# Substitutions in a minibinder against a Leptospira PilZ domain-containing protein

Target, a PilZ domain-containing protein from Leptospira: MADSKQSIFSDSYSKYGGAKQKRKDARVKLDVPCTVELVKTKTGPVTGHLSDLGTGGLAFQTTAIFYEGDHVKIQFSLNQNPLEIMGTVHRTAGKTTSVIFKPLAASEHQIVQEFIHKHYFDPKLKK

Starting binder: NEYYGFYQTRNLDVNDPKFREKAEKLMDRVEKLIEKVEKEMEKKPTEELEELENILYAAYSYLEYQLEKQ

Modelled complex:
Amino acid sequence: MADSKQSIFSDSYSKYGGAKQKRKDARVKLDVPCTVELVKTKTGPVTGHLSDLGTGGLAFQTTAIFYEGDHVKIQFSLNQNPLEIMGTVHRTAGKTTSVIFKPLAASEHQIVQEFIHKHYFDPKLKK
Amino acid sequence: NEYYGFYQTRNLDVNDPKFREKAEKLMDRVEKLIEKVEKEMEKKPTEELEELENILYAAYSYLEYQLEKQ
């Protein structure tokens, strides 16, 4: 049986019908190193790579196992701006774990929003 | 010509005294394009439509963010 799923970041159009399934944020595909740590445990941080980033959540790839509902702290840099973001694991599929952010501080939101805008609309990056 | 909406955010100057007017008009166009793309995806989802929708949401989100800062 072929698994033809697009990716976990495409679930906004899933076969379940609701008019408001969609997030109101864009997602950027990327490959950026990160560390991820369970908030309530002493297991220590694990490494991974962001595969998808938006203002409301992200996805990362790792060999470590996370479960839906886990509270995590995720550290990574965008254009030399370090970020430490809190969130909750929303879904896991294969090596990919998706996280919904706790509300970002204004400075964090600005960093992510400007990164996404540059990704799609910066004339210097148009190739 | 479907790409015109999200290229126009690149040409908007946040310091333009008419920025709010231009941004609101572009947001209206982008919203209508999103509706159109969503209808097409109901018929047949494709990777191209998904990417276009993502780009349109990026334009909308940027404009919304900039207007909130005004």
């Amino acid at each position: 049986m072929a698994d033809s799923k697009q990716s976990i970041f495409s679930d906004s159009y899933s076969k379940y019908g609701g008019a408001k399934q969609k997030r109101k944020d864009a997602r950027v595909k990327l490959d950026v190193p990160c560390t991820v740590e369970l908030v309530k445990t002493k297991t220590g941080p694990v490494t991974g790579h962001l595969s998808d980033l938006g203002t409301g959540g992200l996805a990362f790839q790792t060999t470590a196992i996370f479960y839906e509902g886990d509270h995590v702290k995720i550290q990574f840099s965008l254009n030399q701006n370090p970020l430490e973001i809190m969130g909750t694991v929303h879904r896991t599929a294969g090596k990919t774990t998706s996280v919904i952010f706790k509300p970002l501080a204004a400075s964090e939101h600005q960093i992510v929003q400007e990164f996404i805008h540059k990704h799609y609309f910066d004339p210097k990056l148009k190739k | 010509n479907e790409y015109y909406g999200f290229y126009q955010t690149r040409n908007l100057d946040v310091n333009d005294p008419k920025f709010r007017e231009k941004a609101e008009k572009l947001m209206d166009r982008v919203e209508k394009l999103i509706e159109k793309v969503e209808k097409e995806m109901e018929k047949k989802p494709t990777e191209e439509l998904e990417e276009l929708e993502n780009i349109l949401y990026a334009a909308y989100s940027y404009l919304e963010y900039q207007l909130e800062k005004q």

All structures and binding outcomes here are computed; none is measured.

## R20K

The model says R20K leaves the interface intact. Neither arginine nor lysine at this helix 2 position holds a steady target contact, and the positive charge is conserved. The starting binder remains the reference.

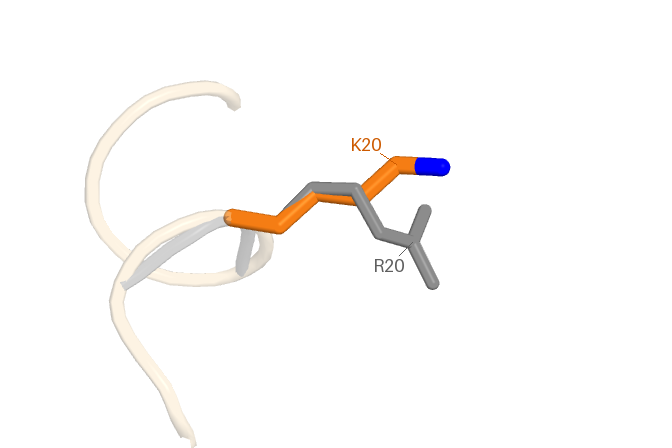
R20K, with no target residue near enough to draw; close-ups show old side chains in gray, new ones in orange and target residues in blue. Dashes in these pictures mark polar contacts in a single prediction; some don't hold up in repeat predictions, and the text doesn't count them.

## P45I + K69L

With P45I + K69L built in, the target is predicted to find an equally good partner. Binder loop position 45 stays off the interface, and leucine at 69, in helix 3, gives up only a glancing contact with target Q110. Binder T9 gains a hydrogen bond to target H117, without evident benefit. Neither substitution is kept.

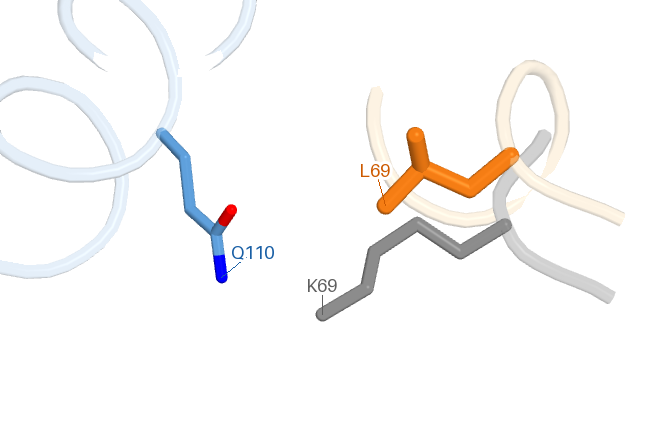
K69L with target Q110.

## R10V

Computationally, the R10V candidate binds comparably to the reference. In helix 1, R10 hydrogen-bonds to the backbone of target F121 and lies against F121 and P123; valine retains only the F121 packing. The binder repositions, bringing its Y7 against F121 and letting its N11 hydrogen-bond to target H117 and the F121 backbone, which may compensate. R10 stays.

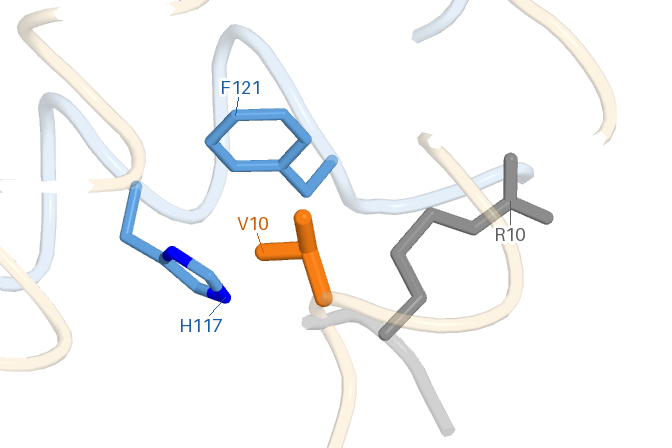
R10V with target H117 and F121.

## N54Q + Y57Q

Predicted affinity is maintained after N54Q + Y57Q, both in helix 3. Glutamine at 54 preserves the hydrogen bond to the target R27 backbone and the contact with Y120, as a similar amide might. Position 57 trades target K24 and D25 for A26, while binder Y60 takes up K24. The reference is unchanged.

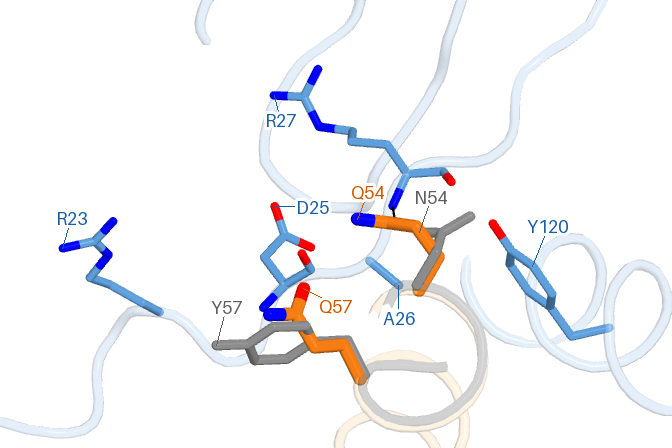
N54Q + Y57Q with target R23, D25, A26, R27 and Y120.

## Y57W

The model says Y57W strengthens the interface. Tyrosine lies against target K24 and D25, whereas tryptophan covers R23 and K24. Its broader ring plausibly suits these long, positively charged side chains. The binder also shifts, and its T9 hydrogen-bonds to target H117. This candidate becomes the reference.

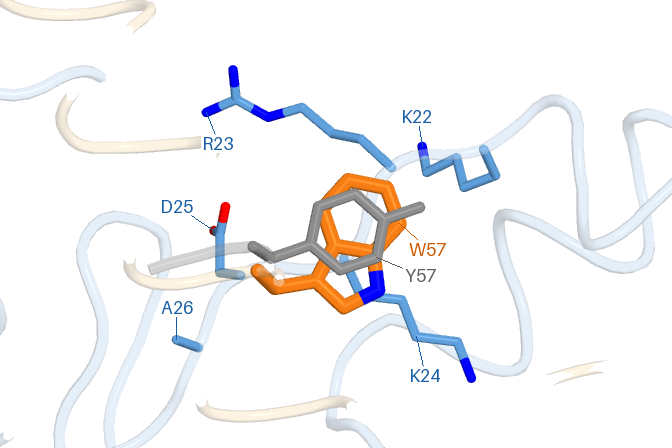
Y57W with target K22, R23, K24, D25 and A26.

## F6Y + Y62S

Given F6Y + Y62S, the target is expected to find a far looser partner, and the model cannot place the binder reliably. In the reference, F6 of helix 1 meets target F121, and Y62 of helix 3 meets H117. Serine removes an aromatic surface, while tyrosine adds a hydroxyl at a nonpolar contact; either could be costly. Both are dropped.

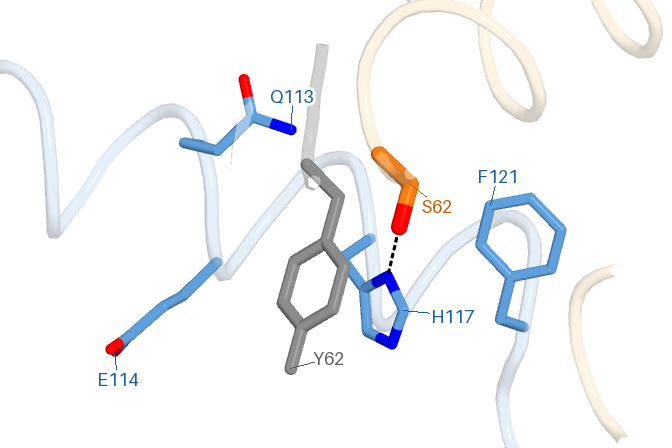
Y62S with target Q113, E114, H117 and F121.

## T9I + W57Y + S61Y

Computationally, T9I + W57Y + S61Y binds less well than the reference. Binder position 9 exchanges its hydrogen bond to target H117 for packing against F121. Y57 keeps target K24 but not R23, and bulky Y61 leaves Q113 for the K24 backbone and D25. Binder N54 also loses target A26, and binder E64 loses its salt bridge to R23. Disruption along this target loop may explain the result. The candidate is set aside.

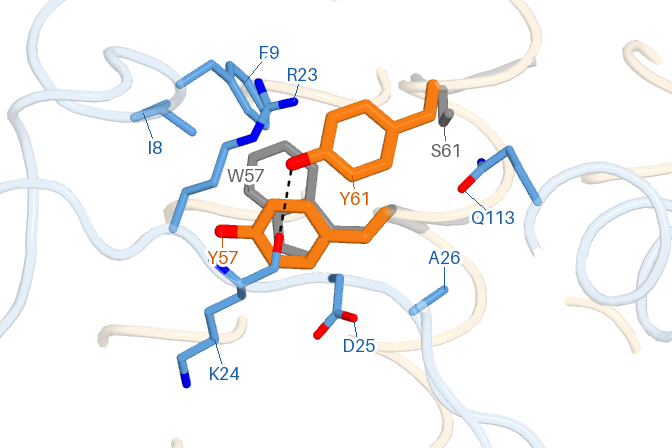
W57Y + S61Y with target R23, K24, D25, A26 and Q113 among the residues drawn.

## Y7V + Y65R

Predicted affinity falls sharply after Y7V + Y65R, and no dependable complex emerges. Binder Y7 has no steady target contact in the reference, while Y65, in helix 3, rests against target H109, Q110 and Q113. Replacing that ring with a flexible charge is the likelier cause, though the pair is not separated. Neither is kept.

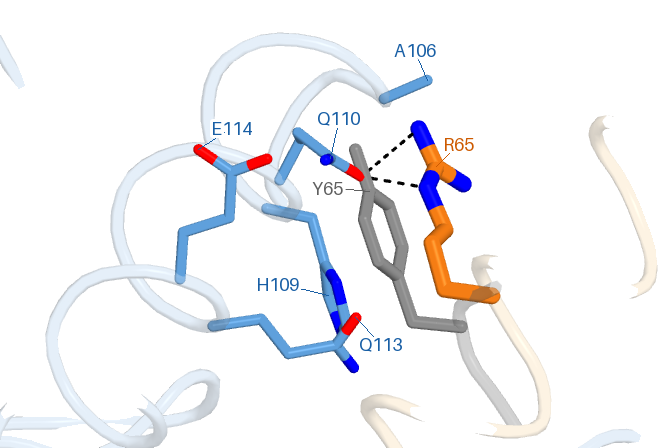
Y65R with target A106, H109, Q110, Q113 and E114.

## I55V + A58I

The model says I55V + A58I weakens the interface. Both helix 3 positions sit against target Y120 and F121 in the reference. The shorter V55 only grazes Y120, while I58 additionally reaches A26 and I116. The binder moves, bringing its F6 to target Y120 but breaking the links from its T9 to H117 and its E64 to R23. Extra bulk at 58 may disturb a close fit. The reference stands.

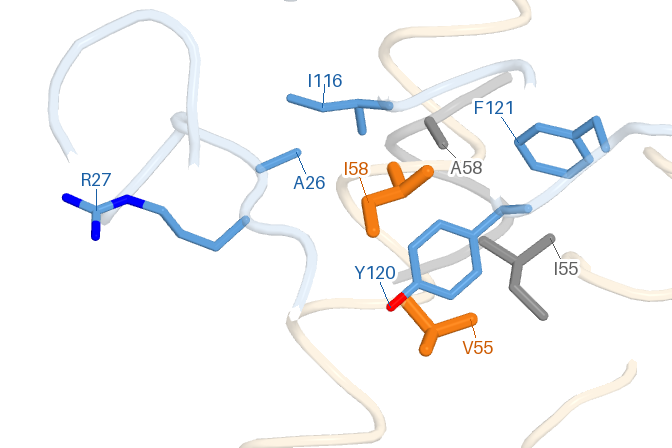
I55V + A58I with target A26, R27, I116, Y120 and F121.

## F6H + A59I

With F6H + A59I, the target is predicted to find a looser partner. The more polar H6 leaves target F121, while I59, in helix 3, touches it as alanine does. The binder resettles and gains contacts through W57, S61 and Y62, but its T9, R10 and I55 lose target H117, P123 and F121 respectively. Poorer enclosure of F121 is a plausible cause. Neither substitution is carried forward.

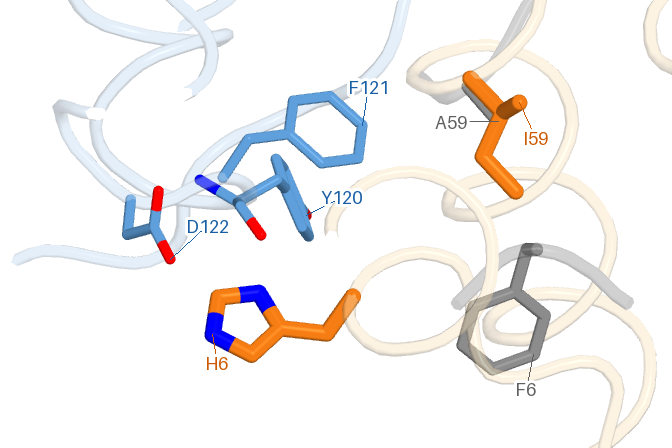
F6H + A59I with target Y120, F121 and D122.

## E50L

Computationally, E50L binds unfavorably compared with the reference. Neither side chain at this helix 3 position holds a steady target contact, so although the binder shifts, contacts do not explain the loss. E50 stays.

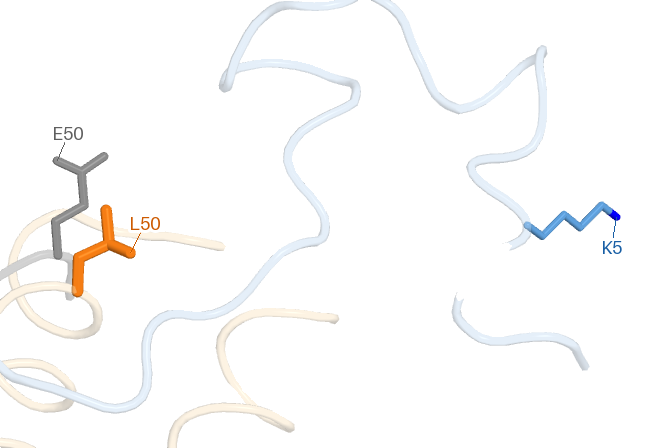
E50L with target K5.

## N54Q + E64K

Predicted affinity decreases after N54Q + E64K. Q54 still hydrogen-bonds to the target R27 backbone, but loses A26 and the hydrogen bond to Y120. The charge reversal at 64, in helix 3, removes the salt bridge to target R23. Since N54Q is tolerated in an earlier pair, E64K is the stronger suspect. Both are dropped.

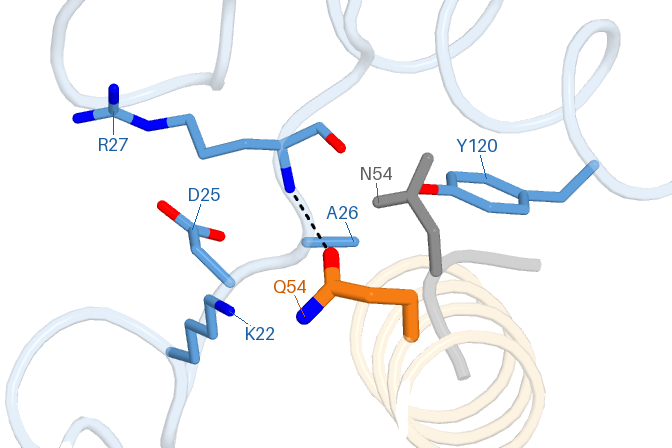
N54Q with target K22, D25, A26, R27 and Y120.

## Y7E + T9I + Y60L

The model says Y7E + T9I + Y60L strengthens the interface. E7 stays clear of the target, I9 trades the H117 hydrogen bond for nonpolar contact with F121, and L60, in helix 3, newly brushes R23. As the binder shifts, its S61 hydrogen-bonds to target H117, its R10 hydrogen-bonds to the Y120 backbone, and its N54 packs against R27. Contacts with target P123 and H109 lapse, as does that of binder I55 with F121.

T9I also appears in an earlier, weaker candidate, so the credit belongs to the combination. All three enter the reference.

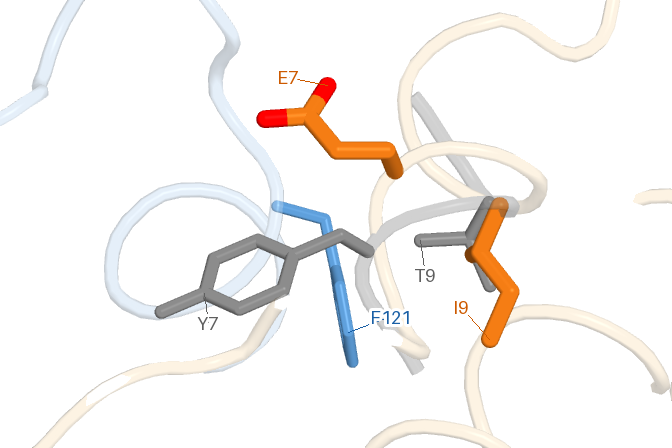
Y7E + T9I with target F121.

## E53D + W57Y

Given E53D + W57Y, the target is expected to find an unchanged partner. The shorter acid at 53, in helix 3, keeps the salt bridge to target K24. Y57 retains K24 but not R23, and binder N54 loses its hydrogen bonds to target R27 and Y120. That these losses carry no clear cost suggests that tryptophan's advantage depends on its surroundings. The reference stays.

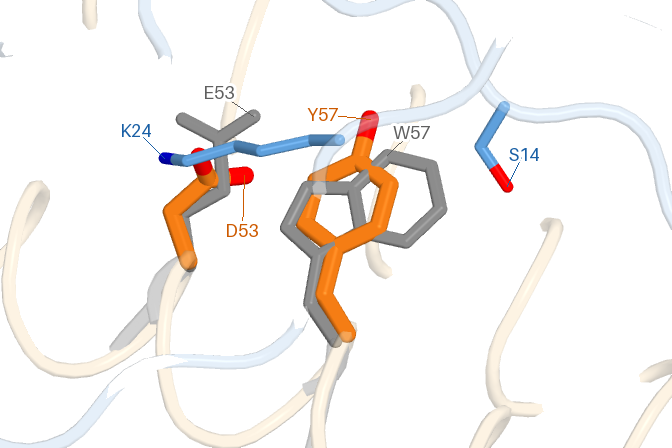
E53D + W57Y with target S14 and K24.

## N54E + E64W

Computationally, N54E + E64W binds far less well than the reference, and its placement is uncertain. Binder N54 hydrogen-bonds to target Y120 and the R27 backbone; glutamate lacks the amide's donor group and adds a charge. Tryptophan at 64 cannot form the salt bridge to target R23. Either may contribute, and both are dropped.

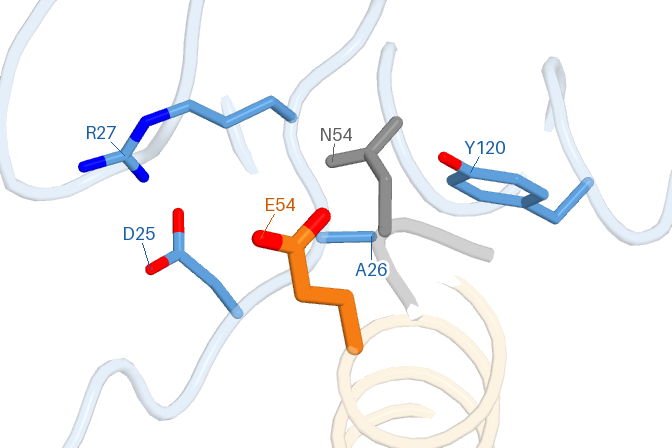
N54E with target D25, A26, R27 and Y120.

## M27L + E35D

Predicted affinity rises greatly after M27L + E35D, both in helix 2. Position 27 has no steady target contact before or after. E35 has none either, but D35 hydrogen-bonds to target Y16. The shorter acid may help seat helix 2 against that loop, and leucine may alter the binder's internal packing; their shares are unresolved. This candidate becomes the reference.

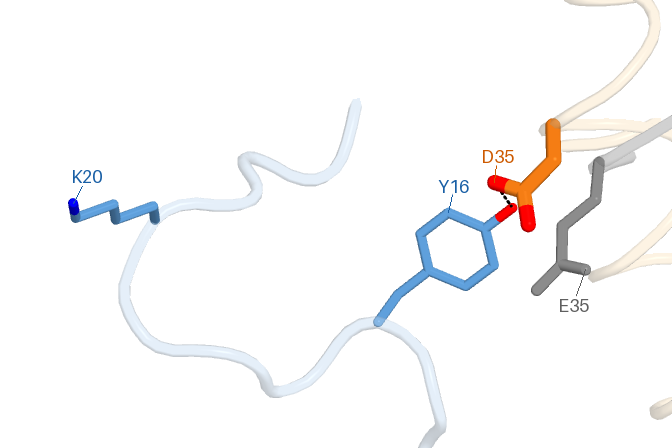
E35D with target Y16 and K20.

## I55L + E64A + E68R

The model says I55L + E64A + E68R severely weakens the interface. L55 still meets target Y120, and position 68, in helix 3, stays off the target. A64 loses both a hydrogen bond to target S14 and the salt bridge to R23. Every candidate that replaces E64 fares worse, which points to this acid, although it is never changed alone. None of the three is kept.

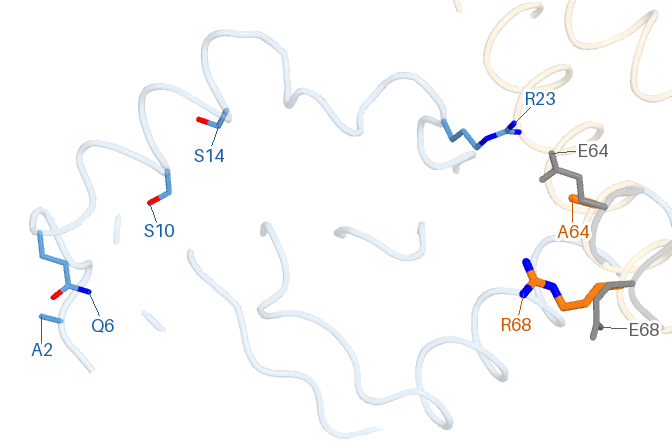
E64A + E68R with target A2, Q6, S10, S14 and R23.

## The final binder

The best design carries Y7E + T9I + M27L + E35D + Y57W + Y60L. It is predicted to bind far better than the starting binder, with a confidently modelled interface.

Final binder: NEYYGFEQIRNLDVNDPKFREKAEKLLDRVEKLIDKVEKEMEKKPTEELEELENILWAALSYLEYQLEKQ

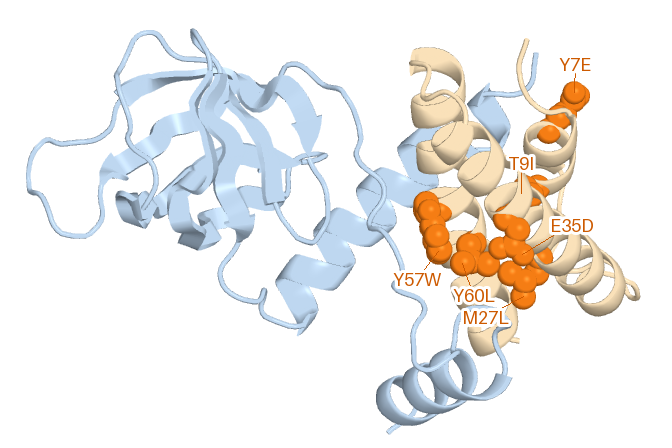
The final complex, with the target in pale blue, the binder in pale orange and side chains that differ from the start as orange spheres.

## What the predictions favor

Around target Y120 and F121, the predictions favor nonpolar binder side chains: F6, I9 and I55, with small alanines at 58 and 59. Binder R10 adds a hydrogen bond to the Y120 backbone, though valine is tolerated. Along the same target helix, aromatic Y62 and Y65 rest against H117, and small, polar S61 hydrogen-bonds to Q113 and H117.

The target's basic loop favors acids and an aromatic ring. Binder E64 pairs with R23, E38 and E53 pair with K24, and W57 covers both target residues. A neutral amide at binder position 54 suits the target R27 backbone. Target Y16 takes hydrogen bonds from binder E31 and D35 and packs against I34 and W57.

The predictions argue against removing the acid at 64, losing the rings at 62 or 65, adding polarity at 6, charging 54, or enlarging 58, 59 or 61. These warnings all come from combined substitutions, so each is an inference. E50L, tested alone, shows that a position without target contacts can still carry a predicted cost.